# Side chains at the interface of a minibinder and a GIY-YIG nuclease family protein

The target is a GIY-YIG nuclease family protein from Pyramidobacter, or possibly one domain of it.

Target sequence: MPDYYNYILRCADGTLYSGSTVDPHKRLAAHNAGRGGAYTRPRRPVRMIALWQWPDKSAAMSAECRVKRLTREEKLALIAGKISLPEGKRLPSARLPKAERARKNRASAAAENISKG

The starting binder, a 94-residue helical minibinder: SEELQKAFTEAMADLYEKFMKAVVARDLKETKKRAEELIKFIRTQKISNEVLKDRYEYVRDDLFNISQQMKLSPETVKLFNEIMKAILEAMAAN

Predicted structure:
């Protein structure tokens, strides 16, 4: 049941930044707090302007690679819905989903108990 | 400890920022120096996989996004990849 997301940020200088996360709310907060990457830190504030949810990690990684190969113009077309990411569920980016706290933990000890069947 | 891992996050972020600053300045000698400093830190400290994975994702995302702003030399791209490789090796060793 892990949720996997790809996102595009609009930075203060107008550039676009693409990334992936399991918790888009926390990731956006980290970028704006300066605990993100070195690219976004001097370009704060950043806004999440596109968000997709994926059914599994493999699909999310494949989509991430595709998005990161796009030019700026192609990313804008993707954001506008003129082109799409197959198998991804586009979500509203104006209000981010809050990730379940237990599912943020990568050391999924409780989830491993379930999966030992 | 959580306190120690928070300190590692801050130290890695500082070293990485120095590396990225050298990349933007197109100073390959400084870029190599800062990459080596960060790699040494990664290899010598007991950094948790949670911190390492978080830092890996930022380095990977930054590489792709900075490449759309400026043309990176093959040597600079190699240094990004060496940093990411060091992180993955540290995670595997934990």
């Amino acid at each position: 049941m892990p949720d996997y997301y790809n996102y595009i940020l609009r930075c203060a200088d107008g550039t676009l930044y693409s990334g992936s996360t399991v918790d888009p709310h926390k990731r956006l907060a980290a970028h704006n707090a300066g605990r993100g990457g070195a690219y976004t830190r001097p370009r704060r504030p950043v806004r999440m302007i596109a968000l997709w949810q994926w059914p599994d990690k493999s699909a999310a990684m494949s989509a991430e690679c595709r998005v990161k190969r796009l030019t700026r113009e192609e990313k804008l077309a993707l954001i506008a819905g003129k082109i799409s990411l197959p198998e991804g569920k586009r979500l509203p980016s104006a209000r981010l989903p809050k990730a379940e706290r237990a599912r943020k933990n990568r050391a999924s000890a409780a989830a491993e108990n379930i999966s030992k069947g | 400890s959580e306190e120690l891992q928070k300190a590692f996050t801050e130290a890695m972020a500082d070293l990485y920022e120095k590396f990225m600053k050298a990349v933007v300045a197109r100073d390959l000698k400084e870029t190599k120096k800062r990459a080596e400093e960060l790699i040494k830190f990664i290899r010598t400290q007991k950094i948790s996989n949670e911190v390492l994975k978080d830092r890996y994702e930022y380095v990977r995302d930054d590489l792709f996004n900075i490449s759309q702003q400026m043309k990176l030399s093959p040597e600079t791209v190699k240094l990004f990849n060496e940093i990411m490789k060091a992180i993955l090796e540290a995670m595997a060793a934990n």

The site on the target spans strand residues such as Tyr17 and Ser18, helix residues such as Arg27, Glu64 and Lys68, and a loop that includes Arg35, Gly36, Gly37, Ala38, Tyr39 and Arg41. The binder faces it with helices 1 and 3.

All structures here are computed, and every verdict on binding rests on those modelled interfaces rather than on measurement. Each trial alters the template, meaning the best design so far, and is compared with it.

## Trial 1

Could Tyr58 to Glu with Asp62 to Leu weaken the interaction with the target? Yes, the pair is predicted to weaken it. In the template, binder Tyr58 hydrogen-bonds to target Arg27 and lies against His31, Gly36 and Gly37, while binder Asp62 hydrogen-bonds to target Tyr17 and the backbone of Ala38 and Tyr39. The variant cannot be placed reliably, and neither substitution can be blamed alone.

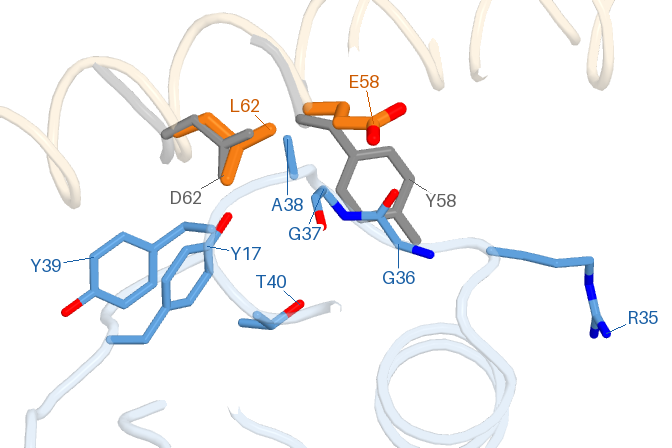
Tyr58 to Glu and Asp62 to Leu are laid onto the earlier pose, with old side chains gray, new ones orange, and target residues, including Tyr17, Gly37 and Tyr39, blue. These views use one predicted model apiece and draw its polar contacts as dashes; the text goes by what most predictions agree on, which may be fewer bonds.

## Trial 2

Would Glu17 to Ala with Lys53 to Gln be a step backward? No, the prediction is a large step forward, and both substitutions enter the template. Binder Glu17 forms a salt bridge with target Arg41, which alanine only grazes. The backbone of binder Ala13 now hydrogen-bonds to that arginine, so a smaller side chain may let it settle against helix 1. Binder position 53 makes no lasting contact in either form, but the credit cannot be assigned to one substitution.

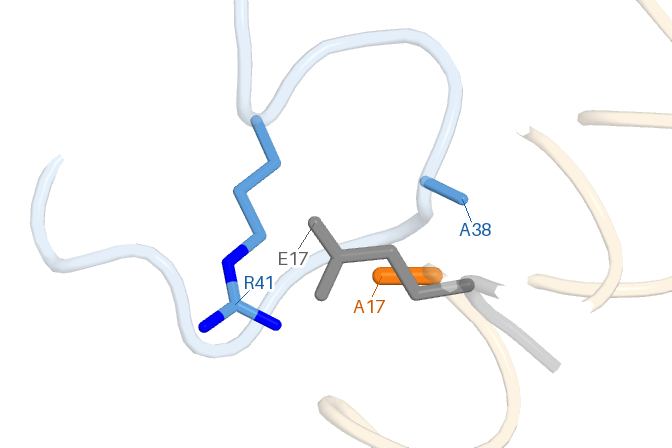
Glu17 to Ala is shown with target Ala38 and Arg41.

## Trial 3

Does Glu57 to Trp with Asp62 to Asn strengthen binding? No, predicted binding gets much weaker, and the variant has no dependable pose. Binder Glu57 pairs with target Arg27 in the template, and binder Asp62 hydrogen-bonds to the target loop's backbone. Removing two carboxylates beside an arginine-rich surface is plausibly costly, though their separate effects are unknown.

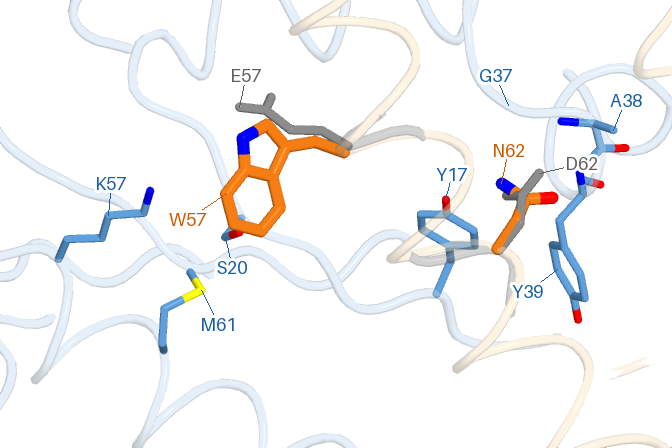
Glu57 to Trp and Asp62 to Asn are laid onto the earlier pose near target Tyr17, Ser20, Ala38 and Tyr39.

## Trial 4

What is the net effect of changing Arg55 to Leu? A net loss in predicted binding. Binder Arg55 hydrogen-bonds to the backbone of target Arg35 and Gly36, whereas leucine has no side-chain donor and keeps no regular contact. The salt bridge from binder Asp54 to target Arg27 also disappears. The arginine probably helps by reaching the loop's carbonyl oxygens.

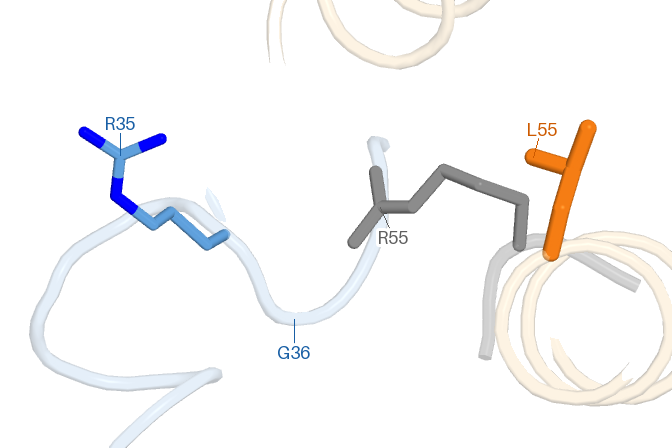
Arg55 to Leu is shown with target Arg35 and Gly36.

## Trial 5

Would the Glu10 to Asp variant be a stronger or a weaker candidate? Stronger, by prediction, and it becomes the template. On helix 1, binder Glu10 has no consistent partner, while the shorter aspartate forms a salt bridge with target Arg35. Since the charge is unchanged, the gain may come from how the side chain sits against the loop.

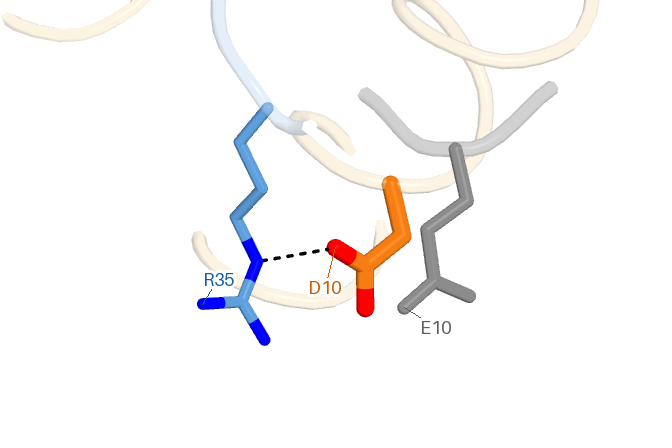
Glu10 to Asp is shown beside target Arg35.

## Trial 6

Could Arg60 to Met weaken the interaction? Yes, it is expected to weaken it greatly. Binder Arg60, on helix 3, rests against target Met61, and the methionine variant has no trustworthy placement. Methionine could offer similar packing, so the arginine's charged, hydrogen-bonding tip may matter, although that contact does not itself explain the loss.

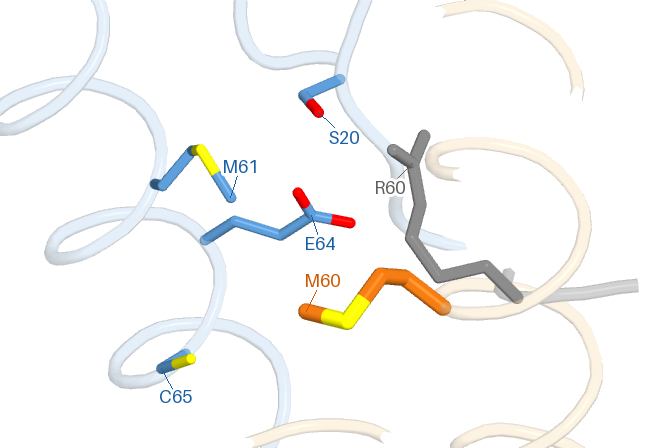
Arg60 to Met is shown with target Ser20, Met61, Glu64 and Cys65.

## Trial 7

Would Arg55 to Gln with Tyr58 to Ser be a step backward? Yes, modelled binding worsens sharply. Binder Gln55 loses the arginine's bonds to the target loop. Binder Ser58 hydrogen-bonds to target Arg27 and the Gly36 backbone but provides none of the ring's packing. New hydrogen bonds to target Ser20 and Thr21 apparently do not compensate, and either substitution could drive the loss.

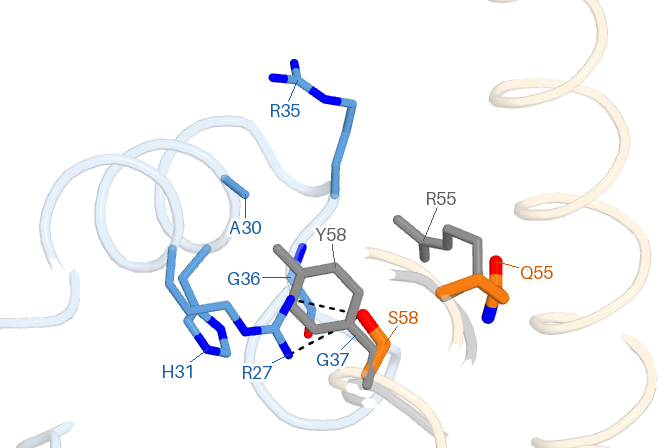
Arg55 to Gln and Tyr58 to Ser are shown with target Arg27, His31, Arg35 and Gly36.

## Trial 8

Does Ala17 to Asp strengthen binding? No, computed binding gets far weaker. Binder Ala17 lies against target Arg41, and aspartate turns that contact into a salt bridge. Elsewhere, binder Tyr16, Asp54 and Arg55 lose their contacts with target Gly37, Arg27 and Gly36, respectively. An acid here may gain its ion pair at the expense of the wider fit.

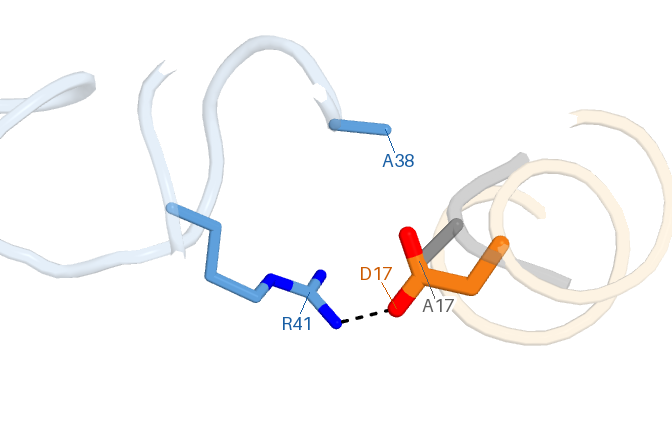
Ala17 to Asp is shown with target Ala38 and Arg41.

## Trial 9

What is the net effect of changing Tyr16 to Arg? A large net loss in predicted binding. Binder Tyr16 sits against target Gly37 and Ala38, while the arginine variant yields no reliable bound arrangement. A long, positive side chain may be unwelcome at a target loop that already carries Arg35 and Arg41.

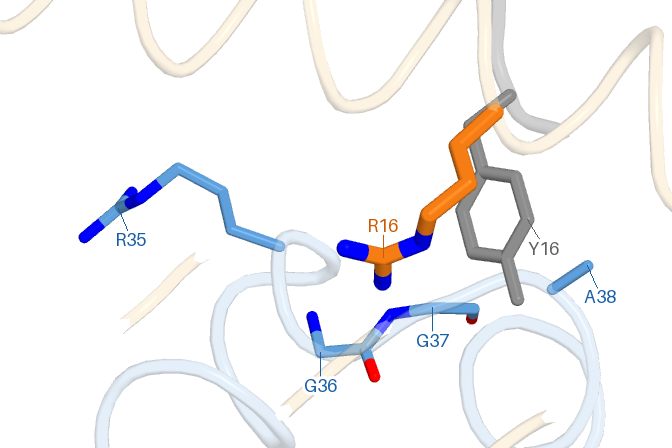
Tyr16 to Arg is shown with target Arg35, Gly36, Gly37 and Ala38.

## Trial 10

Would the Tyr16 to Ser variant be a stronger or a weaker candidate? Stronger, the prediction suggests, and serine is carried forward. It gives up the ring's packing on target Gly37 and Ala38 and only brushes the latter. Binder Asp62 now packs against target Ala38, though it loses its hydrogen bond to target Tyr17, and binder Asn65 meets target Tyr39. Less bulk may let the loop nestle against helix 3.

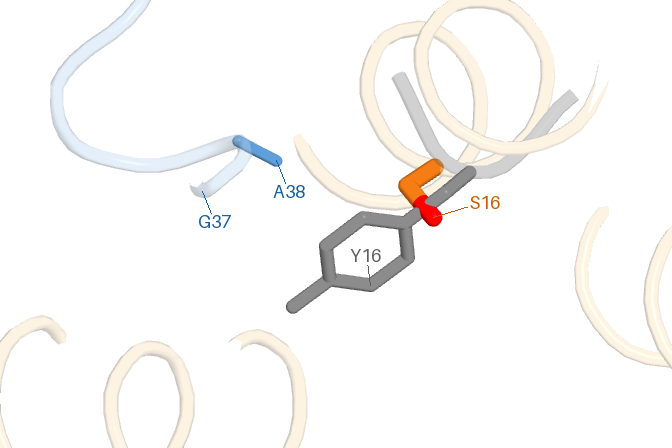
Tyr16 to Ser is shown with target Gly37 and Ala38.

## Trial 11

Could Lys6 to Glu with Tyr58 to Ser weaken the interaction? Yes, it is predicted to weaken it severely. Binder Lys6 sits near the like charge of target Arg35, which glutamate hardly reaches. Binder Ser58 bonds to the target Gly36 backbone but loses the tyrosine's packing and its hydrogen bond to target Arg27. The missing ring is the likelier cause, though this trial does not isolate it.

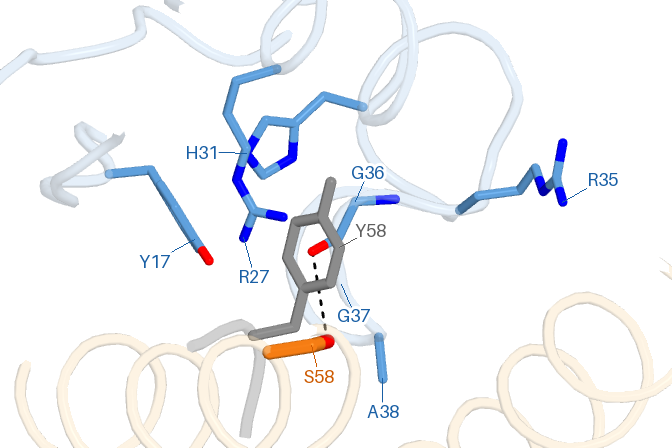
Tyr58 to Ser is shown with target Arg27, His31, Gly36 and Gly37.

## Trial 12

Would Asp61 to Ser be a step backward? Yes, predicted binding worsens. Both binder side chains touch target Tyr17, and serine removes a close approach to the like charge of target Glu64. However, binder Arg60 loses its hydrogen bond to target Ser20 and ends up near target Lys68. The aspartate may help balance these positive neighbours.

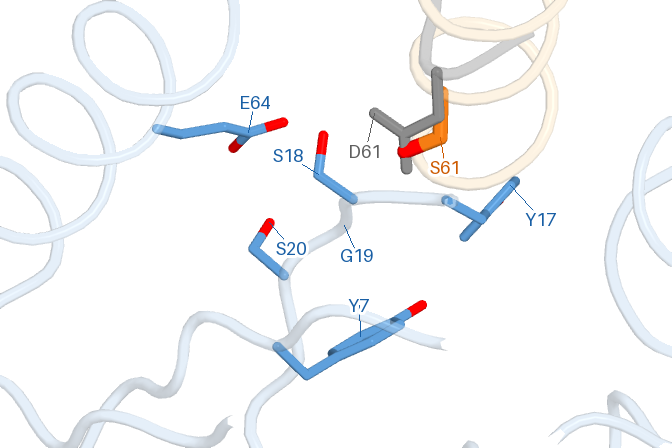
Asp61 to Ser is shown with target Tyr17, Ser20 and Glu64.

## Trial 13

Does Ser16 to Val strengthen binding? No, modelled binding gets weaker. Valine makes fuller contact with target Ala38 than serine does, yet binder Glu50 loses its salt bridge to target Lys26, and binder Arg55 its bond to target Gly36. Even modest branching here may nudge the binder out of position.

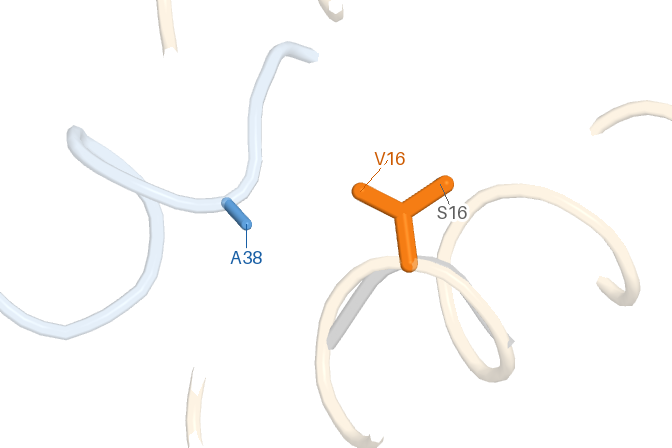
Ser16 to Val is shown beside target Ala38, with the old binder laid onto the new pose.

## Trial 14

What is the net effect of changing Asn65 to Val? Essentially none is predicted, and the template keeps asparagine. Valine preserves the packing against target Tyr17 and Tyr39 but drops the hydrogen bond to the target Ser18 backbone. That bond may be dispensable, or offset by new ones such as that between binder Gln69 and target Tyr39.

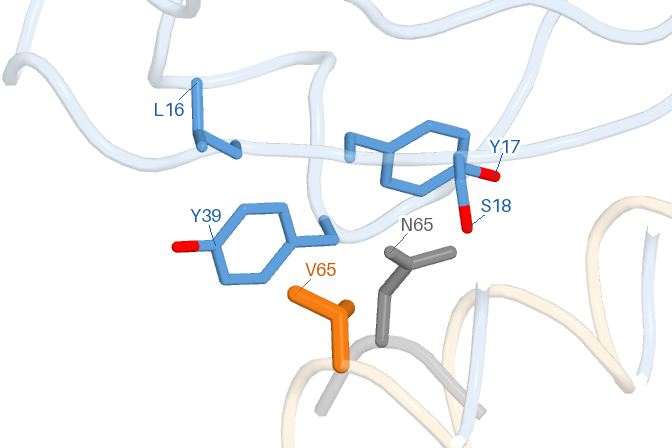
Asn65 to Val is shown with target Leu16, Tyr17, Ser18 and Tyr39.

## Trial 15

Would the Asp61 to Lys variant be a stronger or a weaker candidate? Much weaker, by prediction, with no convincing pose. Binder Asp61 touches target Tyr17 near Glu64, so reversing its charge might look attractive. But binder Arg60 and target Lys68 are also in the neighbourhood. The order of aspartate, then serine, then lysine suggests that this spot prefers negative charge.

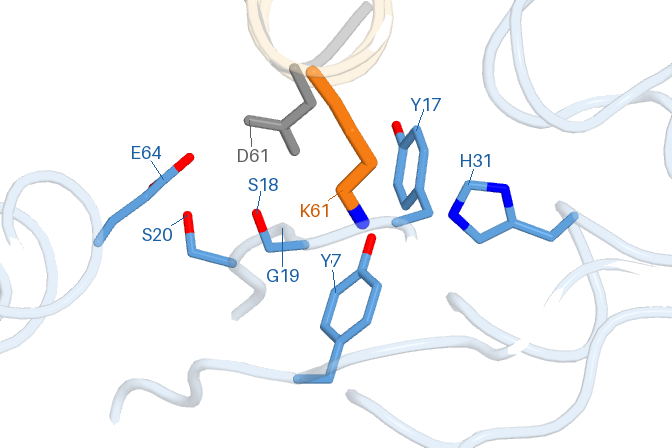
Asp61 to Lys is laid onto the earlier pose near target Tyr7, Tyr17, Ser20 and Glu64.

## Trial 16

Could Tyr58 to Glu alone weaken the interaction? Yes, the computed weakening is large. Binder Glu58 forms a salt bridge with target Arg27 and still touches Gly36 and Gly37, but no longer packs against Arg27 or His31. Binder Arg55 also lets go of the target loop's backbone. An ion pair seems a poor replacement for the broad aromatic ring.

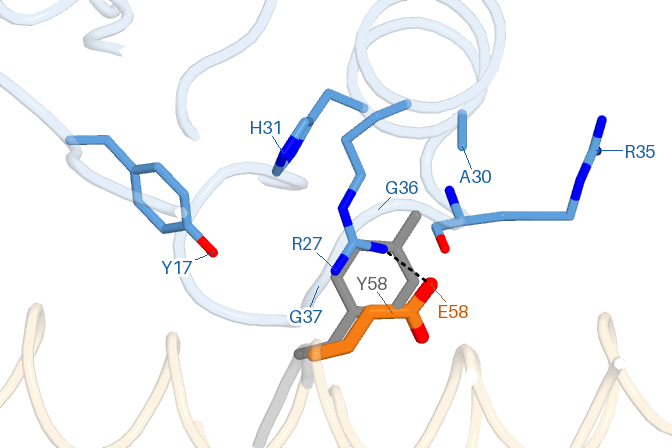
Tyr58 to Glu is shown with target Arg27, His31, Gly36 and Gly37.

## Trial 17

Would Asp10 to Trp be a step backward? No, the prediction is more like standing still, and aspartate stays. In the current template, binder Asp10 only skims target Arg35, whereas tryptophan spreads over target Ala33, Gly34 and Arg35. The contacts do not explain why this extra packing brings no gain.

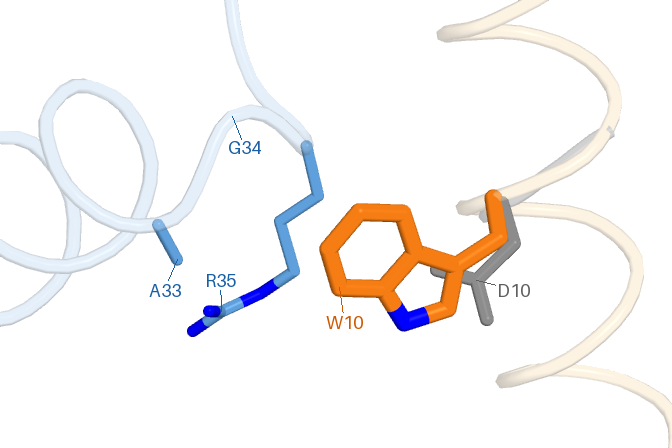
Asp10 to Trp is shown with target Ala33, Gly34 and Arg35, with the old binder laid onto the new pose.

## Trial 18

Does Met84 to Arg strengthen binding? No, predicted binding stays about the same, and the template is unchanged. Binder position 84 lies on helix 4, where neither side chain holds a contact with the target, which probably explains the indifference.

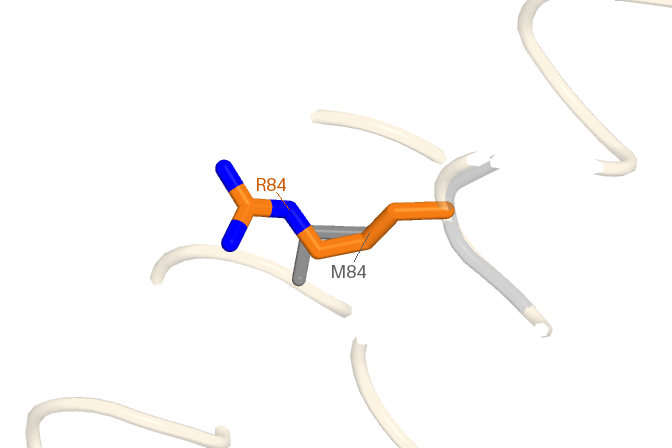
Met84 to Arg is shown with the old binder laid onto the new pose and no target residue close enough to draw.

## Trial 19

What is the net effect of combining Tyr58 to Met with Asn65 to Phe? A large net loss in expected binding. Binder Met58 still lies against target Arg27, Gly36 and Gly37, but lacks the His31 contact and the hydrogen bond to Arg27. Binder Phe65 keeps target Tyr39 while losing Tyr17 and Ser18, and may crowd out binder Met20 and Ile66, which both lose touch with target Tyr39. Either substitution could be responsible.

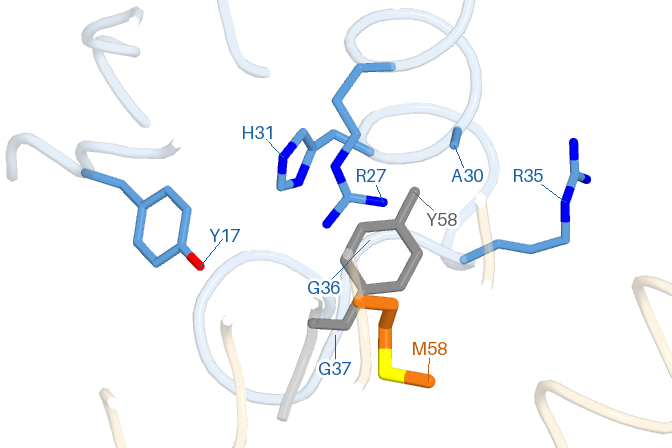
Tyr58 to Met is shown with target Tyr17, Arg27, His31, Gly36 and Gly37.

## What this target wants from a binder

The best design in the series is the trial 10 variant, which carries Glu10 to Asp, Tyr16 to Ser, Glu17 to Ala and Lys53 to Gln. Its interface is confidently modelled, and it is predicted to bind far better than the start.

Final sequence: SEELQKAFTDAMADLSAKFMKAVVARDLKETKKRAEELIKFIRTQKISNEVLQDRYEYVRDDLFNISQQMKLSPETVKLFNEIMKAILEAMAAN

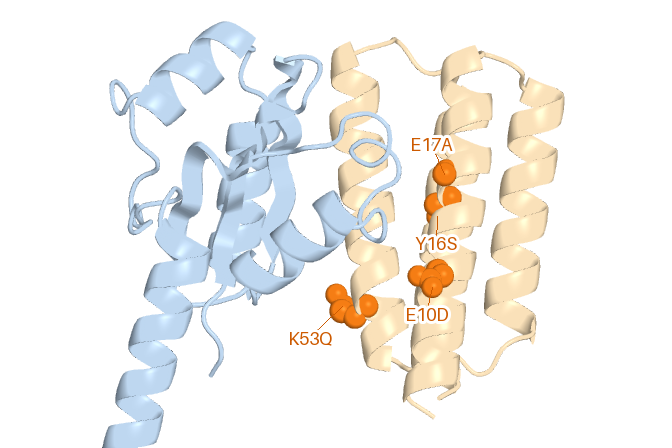
The whole final complex is shown with the target pale blue, the binder pale orange, and side chains that differ from the start as orange spheres.

The predictions favor an interface carried by binder helix 3. Its Tyr58 combines ring packing with a hydrogen bond to target Arg27, and every variant lacking it fares worse. They also favor arginine at binder position 55 for the target loop's backbone, arginine at 60 for target Ser20 and Glu64, and aspartate at 61 beside target Tyr17. Binder Glu57 and Asp62 look worth keeping, although they are changed only in paired substitutions. Binder position 65 accepts asparagine or valine against target Tyr17 and Tyr39.

On binder helix 1, the predictions favor small side chains facing the target loop: serine at 16 and alanine at 17. Position 10 does about equally well with aspartate or tryptophan. The changes to avoid in the binder are bulk or positive charge at 16, an acid at 17, lysine at 61, and any new salt bridge that costs the surrounding packing and backbone hydrogen bonds.